Side-chain swaps in a minibinder against a bacterial oxidoreductase domain

A protein surface that mixes aromatic and aliphatic side chains with charges and exposed backbone poses a double problem: a binder must cover the greasy groups while replacing the hydrogen bonds that polar groups make with water. Here that surface belonged to a bacterial pyruvate/ketoisovalerate oxidoreductase catalytic domain-containing protein, and the binder had 72 residues. All structures and binding effects, however plausible, were computed rather than measured.

Target sequence: MLLEEYIFAGFGGQGIMTIGQFAAYAGMIQGYDTAWIPSYGPESRGGTANCNVVISDDVIGSPHTHSPNGVIVMNAPSFDRFEPEVRKGGVLVVNTNLATQSSERSDIKAAYVPCADIALEVGNEILVSVVALGAFNALKKVVSDENMEQAIKWKIPQARKDLIDLNVRAYYAGKEYLEST

Starting binder: DDDDDDDLFPVFRYDDDGELRPYKYIRRSELEPGEVYEFELEVNGRTYRVYIVADADDDDGVLTLSFRRVRE

The predicted pose of the binder on its target:
């Protein structure tokens, strides 16, 4: 029985919603049932933005995430809100450019990734969340890199091959950062 | 988020060469609150019913997306 419940969180404009959709598409390509639902904090515009992703080998009854086993936090408010919610044995990816906290939990696997610096090195700061997704999947490994690439290629129109290439490069840059550290 | 307002959701069909490709995209801005868009998609021999549901409550648009494998 596979049940993956993710929360990806950050500021609006960081591409949080997009990487949630990439994960949902990739899970479907891999043969799972998936769901993606945006979730608003108290300040839905200009405040925190987050989404829930569910991936399962069985029917998904409720798309709400109660205790995520995978979390990405892109800023300090998201870290404060969601780090405590990570399930024992779960993973946490922290964008160190905007969140300086470190988890004191010894029961989760946390990775600290300078996602904005890496996104700029790839080509554009808008890739920041895709870098985080790459690092996240290097830890989770639920979906293959090949299926994640296919999800990117499906979500982004073929007329925008330049954006497809940038997103794929950003994904691997995040993954490779963890493999080199 | 400005990127989310222009989100595109692919709808797939087989082309003349037998390859599965997006043949149109549904824009976030084209969804009416409370609408349900659904279609079937075949991927690697598996049939999925895809649901795109626009939430009624916000002009930023809350989309839910689910891929439910059709089990025979």
């Amino acid at each position: 029985m596979l049940l993956e419940e993710y929360i990806f969180a950050g500021f609006g404009g960081q591409g949080i919603m997009t990487i949630g959709q990439f994960a949902a598409y990739a899970g479907m390509i891999q043969g799972y049932d998936t769901a993606w639902i945006p979730s608003y904090g108290p300040e839905s515009r200009g405040g925190t933005a987050n989404c829930n992703v569910v991936i399962s080998d069985d029917v998904i009854g409720s798309p709400h995430t109660h205790s995520p086993n995978g979390v990405i936090v892109m800023n300090a408010p998201s870290f404060d809100r969601f780090e405590p919610e990570v399930r024992k044995g779960g993973v946490l990816v922290v964008n160190t450019n905007l969140a300086t906290q470190s988890s004191e939990r010894s029961d989760i696997k946390a990775a600290y990734v300078p996602c904005a610096d890496i996104a700029l090195e790839v080509g554009n700061e808008i890739l920041v969340s895709v870098v985080a997704l790459g690092a996240f999947n290097a830890l989770k490994k639920v979906v293959s890199d090949e299926n994640m690439e296919q999800a990117i290629k499906w979500k982004i129109p073929q007329a925008r091959k330049d954006l497809i290439d940038l997103n794929v490069r950003a994904y691997y840059a995040g993954k490779e950062y963890l493999e080199s550290t | 988020d400005d990127d989310d307002d222009d989100d595109l959701f692919p709808v797939f069909r087989y082309d003349d060469d037998g390859e599965l490709r997006p043949y149109k995209y549904i824009r976030r801005s084209e969804l009416e609150p409370g609408e349900v868009y659904e279609f079937e998609l075949e991927v690697n021999g598996r049939t999925y019913r895809v649901y795109i549901v626009a939430d009624a409550d916000d002009d930023d648009g809350v989309l839910t997306l689910s891929f439910r494998r059709v089990r025979e």

Each mutant was compared with the parent sequence, meaning the best design up to that point. The starting binder could not be placed reliably on the target.

(1) The swap p.Phe67Tyr added a hydroxyl to a ring in binder strand 5 that had no assignable contacts. Predicted affinity declined from that of the parent sequence, which was kept. The mutant also lacked a reliable placement, so contacts could not explain the loss.

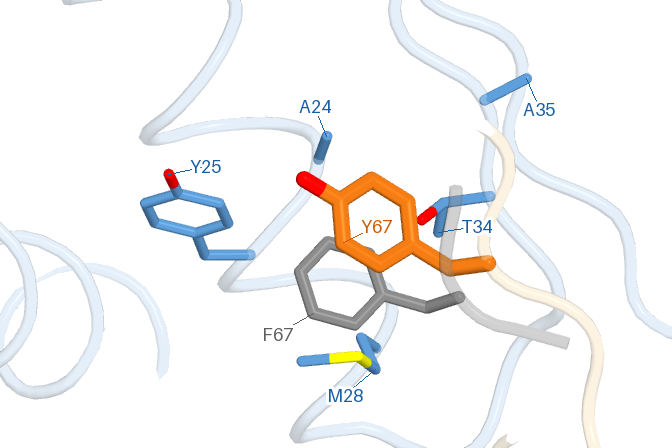
The p.Phe67Tyr site, with the old side chain gray, the new one orange, and target residues including Tyr25, Met28 and Thr34 blue. Here and below, any dashes link polar atoms that lie close in one sampled model; the text counts only contacts that most of the models share.

(2) In binder strand 3, p.Val43Ile enlarged a β-branched residue whose partners were unknown. Binding was expected to decrease, and the swap was dropped. No dependable complex emerged to show whether the extra carbon affected the interface or the fold.

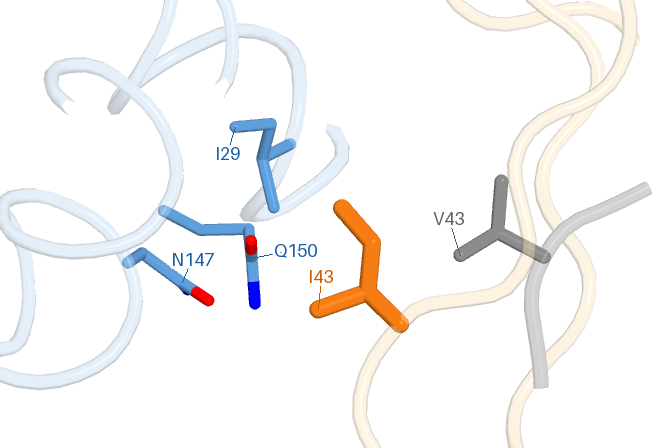
The p.Val43Ile site near target Ile29, Asn147 and Gln150, with the old binder laid onto the new pose.

(3) The swap p.Tyr48Val replaced a phenol in binder strand 4, likewise without defined contacts, with a small aliphatic group. The mutant ranked lower for predicted binding and was discarded. Its placement was uncertain, although losing a ring and a hydroxyl may have removed options for packing and hydrogen bonding.

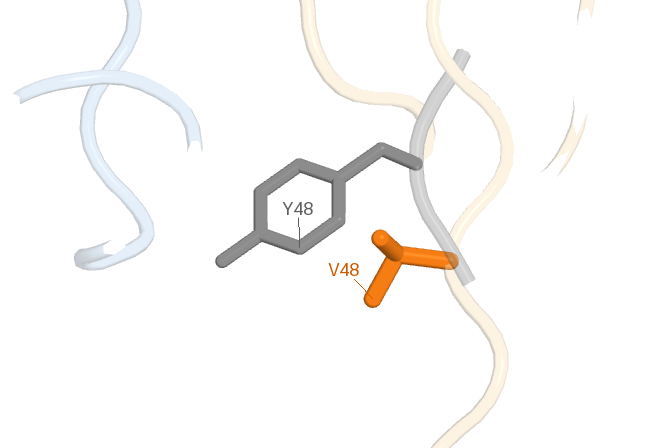
The p.Tyr48Val site, with the old binder overlaid on the new pose and no target residue within drawing range.

(4) In the binder's acidic N-terminal loop, p.Asp7Asn neutralized a residue with no established partner. Modelled affinity roughly equalled that of the parent sequence, which was retained. Asn7 made no persistent target contact, suggesting that this single charge mattered little here.

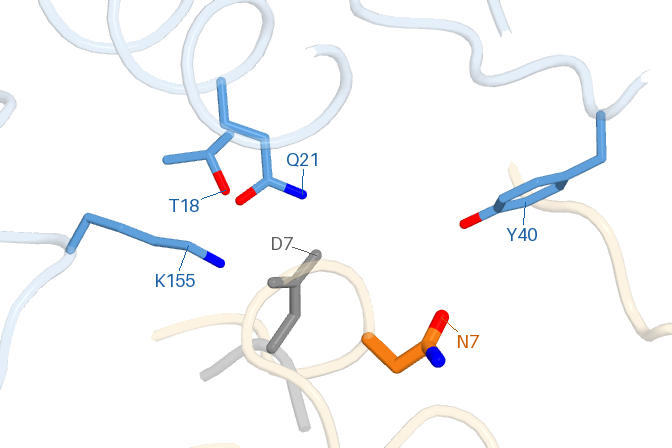
The p.Asp7Asn site with target Thr18, Gln21, Tyr40 and Lys155.

(5) In binder strand 1, p.Phe9Leu exchanged a ring of undetermined contacts for an aliphatic chain. This left the modelled binder about as sticky as before, and Phe9 stayed. The binding geometry remained unresolved.

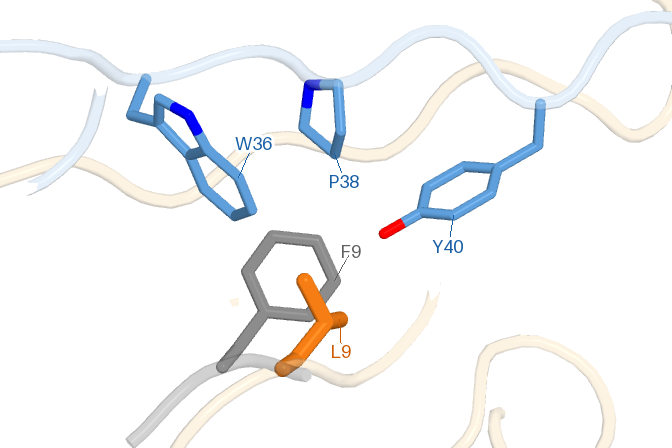
The p.Phe9Leu site near target Trp36, Pro38 and Tyr40, with the old binder superposed on the new pose.

(6) The swap p.Arg68Val put a strand-favoring residue into binder strand 5, replacing an arginine with no known partners. The mutant was predicted to be a weaker binder and was set aside. It had no trustworthy pose from which to read a cause.

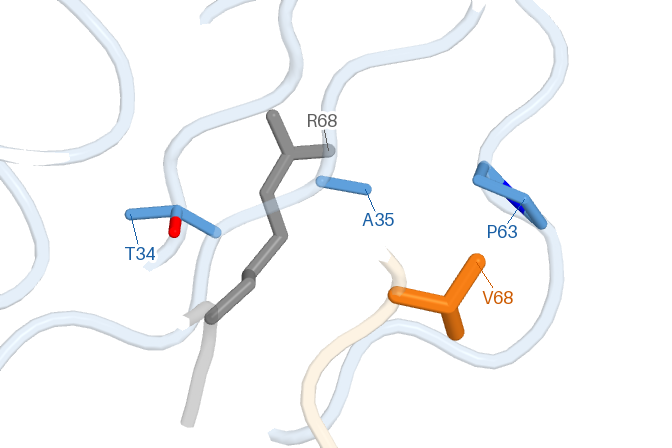
The p.Arg68Val site near target Thr34, Ala35 and Pro63, with the old binder overlaid on the new pose.

(7) In the binder's C-terminal loop, p.Arg71Leu made a charged position hydrophobic; the arginine's contacts were undefined. Computed affinity declined, so Arg71 stayed. Placement was again unreliable, leaving the lost charge as only a possible cause.

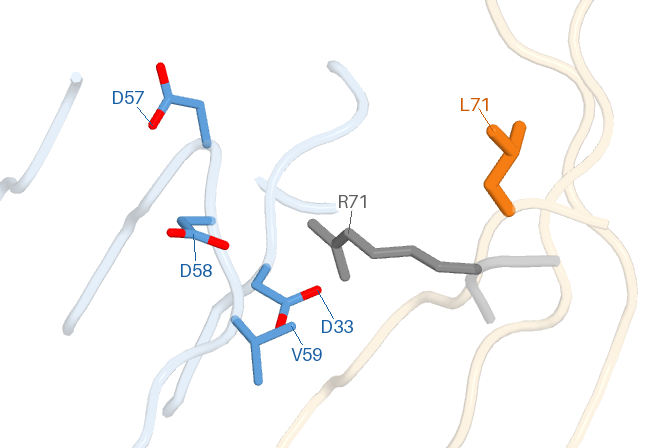
The p.Arg71Leu site with target Asp33, Asp57, Asp58 and Val59.

(8) The swap p.Phe9Ser made binder position 9, still without assigned contacts, small and polar. Binding was expected to stay about level, and the parent sequence was kept. No clear pose appeared. As with leucine, the ring seemed dispensable in this background.

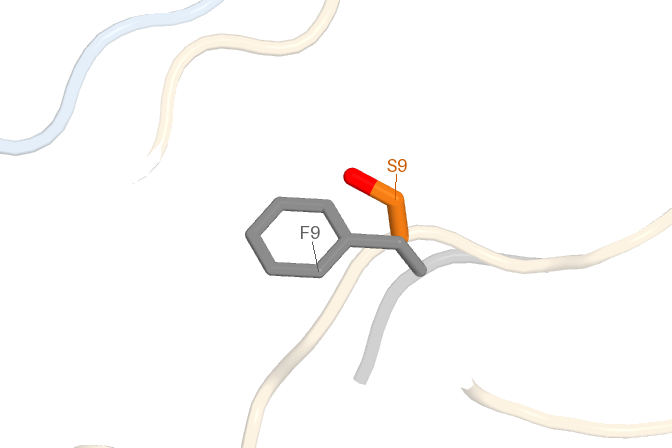
The p.Phe9Ser site, with the old binder laid onto the new pose and no target residue near enough to draw.

(9) In binder strand 5, p.Arg69Tyr substituted an aromatic ring for an arginine of unknown contacts. The mutant ranked below the parent sequence for predicted binding and was dropped. Its uncertain placement left the decline unexplained.

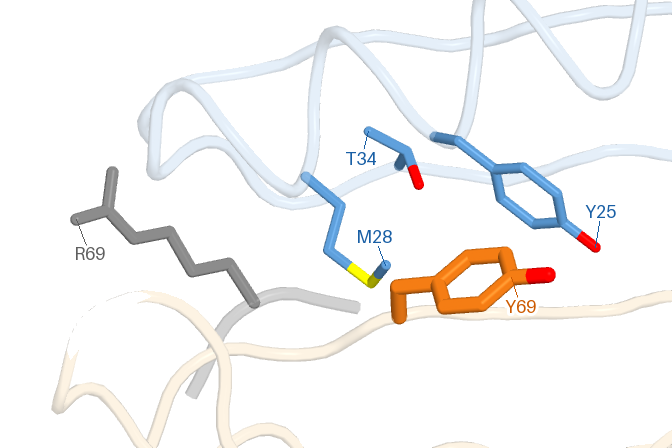
The p.Arg69Tyr site near target Tyr25, Met28 and Thr34, with the old binder superposed on the new pose.

(10) Also in binder strand 5, p.Leu63Val shortened an aliphatic residue that had no defined partners. Predicted affinity far exceeded that of the parent sequence, and the mutant took its place. The binder now had a credible pose, yet Val63 only grazed target Trp36 and Pro38. The gain was therefore probably indirect: β-branching may have steadied the strand, or the smaller side chain may have let it approach the target.

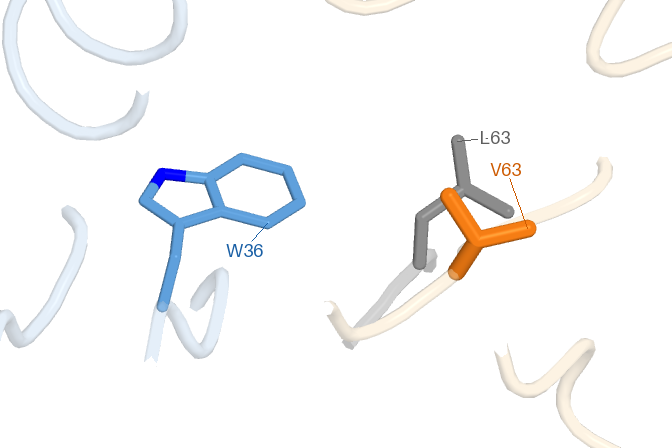
The p.Leu63Val site with target Trp36.

(11) In binder strand 2, p.Tyr25Phe removed the hydroxyl from a tyrosine that hydrogen-bonded to the backbone of target Trp154 and rested against Pro157. This made the modelled binder far less sticky, and the tyrosine was kept. The mutant could no longer be placed reliably. Because phenylalanine preserved the ring, the hydroxyl's bond was probably an anchor.

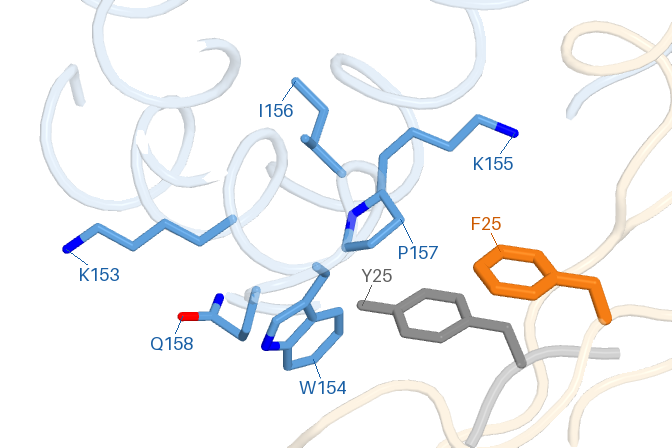
The binder's p.Tyr25Phe site with the target segment from Lys153 to Gln158.

(12) In binder strand 1, p.Leu8Ile moved the branch point of a residue that lay against target Pro157 and made a backbone hydrogen bond to target Lys155. The mutant was predicted to be a stronger binder and became the parent sequence. Ile8 kept the same contacts, so these did not explain the gain; isoleucine's preference for strands may have contributed.

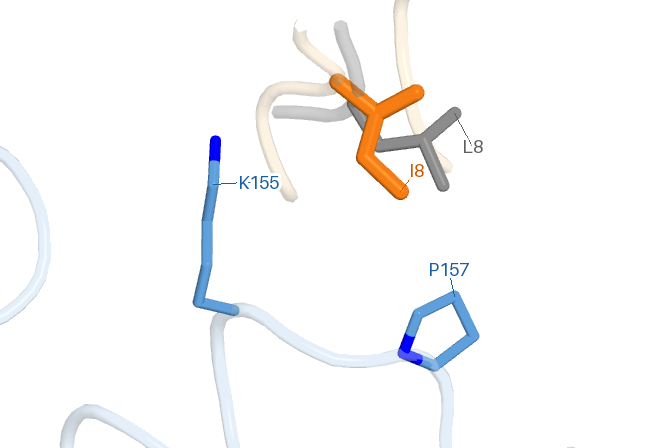
The p.Leu8Ile site with target Lys155 and Pro157.

(13) The swap p.Ile8Tyr introduced a ring where the binder's isoleucine met target Lys155 and Pro157. Predicted affinity declined, and Ile8 was retained. Tyr8 preserved both contacts, while binder Asp6 gained a backbone hydrogen bond to target Lys155 and binder Asp7 lost its hydrogen bond to target Gln21. The ring may have shifted the adjoining loop, and, like leucine, tyrosine lacked β-branching.

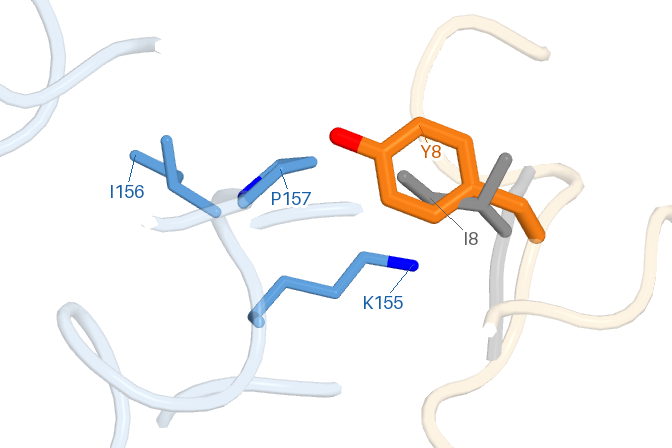
The p.Ile8Tyr site with target Lys155, Ile156 and Pro157.

(14) In the binder's N-terminal loop, p.Asp5Leu replaced a carboxylate that had no lasting target contact with a hydrophobic group. Binding was expected to increase, and the swap was carried forward. Leu5 nestled against target Thr18 and Ile156 and made a backbone hydrogen bond to Lys155. Binder Asp6 gained contact with target Met17 and a backbone hydrogen bond to target Gln21, which lost its bond to binder Asp7. Covering nonpolar surface probably helped to pin down a mobile loop.

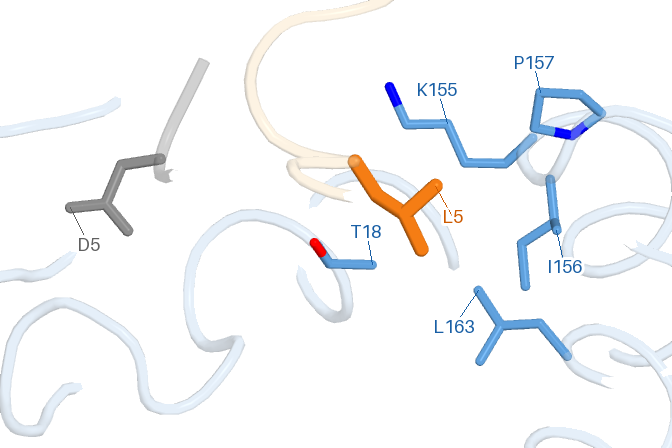
The p.Asp5Leu site near target Thr18, Lys155 and Ile156, with the old binder overlaid on the new pose.

(15) In binder strand 1, p.Phe12Leu removed a ring that touched target Tyr25 and Trp154. The mutant ranked about equally for predicted binding and was not adopted. Leu12 reached only Trp154, and binder Val43 lost contact with that tryptophan. Meanwhile, binder Asp6 and Pro10 gained backbone hydrogen bonds to target Thr18 and Tyr25, respectively, and binder Phe9 met target Gln21. These gains and losses may have cancelled.

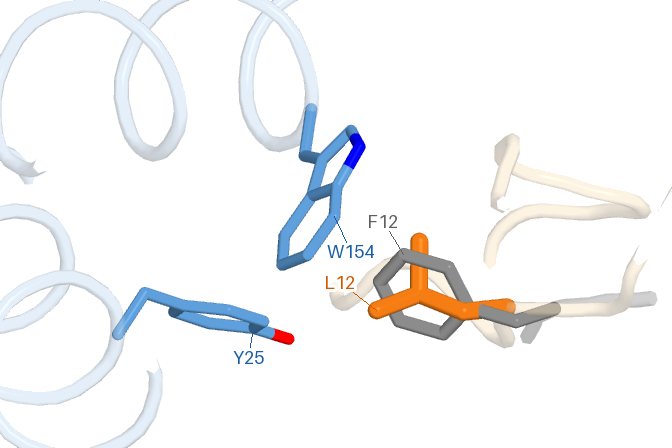
The p.Phe12Leu site with target Tyr25 and Trp154.

The best design carried p.Asp5Leu/p.Leu8Ile/p.Leu63Val. It had a confidently modelled interface and was predicted to bind far better than the starting binder.

Final binder: DDDDLDDIFPVFRYDDDGELRPYKYIRRSELEPGEVYEFELEVNGRTYRVYIVADADDDDGVVTLSFRRVRE

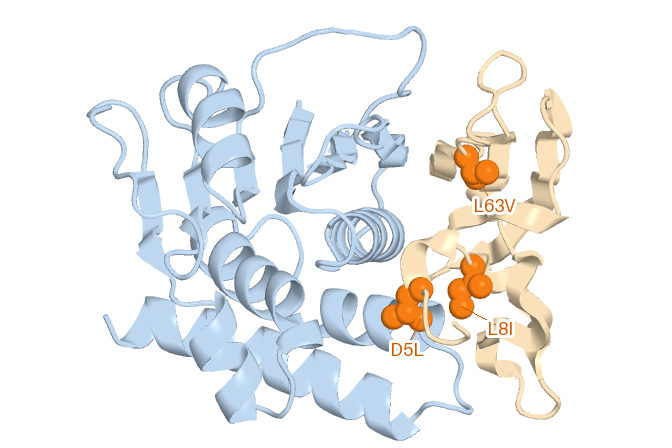
The final complex, with the target pale blue, the binder pale orange, and the p.Asp5Leu/p.Leu8Ile/p.Leu63Val side chains as orange spheres.

The predictions favored a binder that paired with a target strand and covered the neighboring hydrophobic surface. Binder Leu65 and Phe67 made backbone-to-backbone hydrogen bonds with target Trp36 and Thr34, respectively, and compact valine was much preferred to leucine at binder position 63. Binder Phe12, Leu20, Pro22 and Val43 gathered around target Trp154, with leucine tolerated at position 12. Along target Trp154 to Pro157, the models favored a hydrogen-bonding tyrosine at binder position 25, β-branched isoleucine at 8 and hydrophobic leucine at 5.

The predictions argued most strongly against removing the hydroxyl of binder Tyr25. They also disfavored tyrosine at binder positions 8, 67 and 69, isoleucine at 43, valine at 48 and 68, and leucine at 71, although all but the first were tested before a reliable pose existed. In the final model, binder Tyr48 hydrogen-bonded to the backbone of target Met28, Gly31 and Tyr32, and binder Arg71 formed a salt bridge with target Asp33, consistent with keeping a phenol and a positive charge at those positions.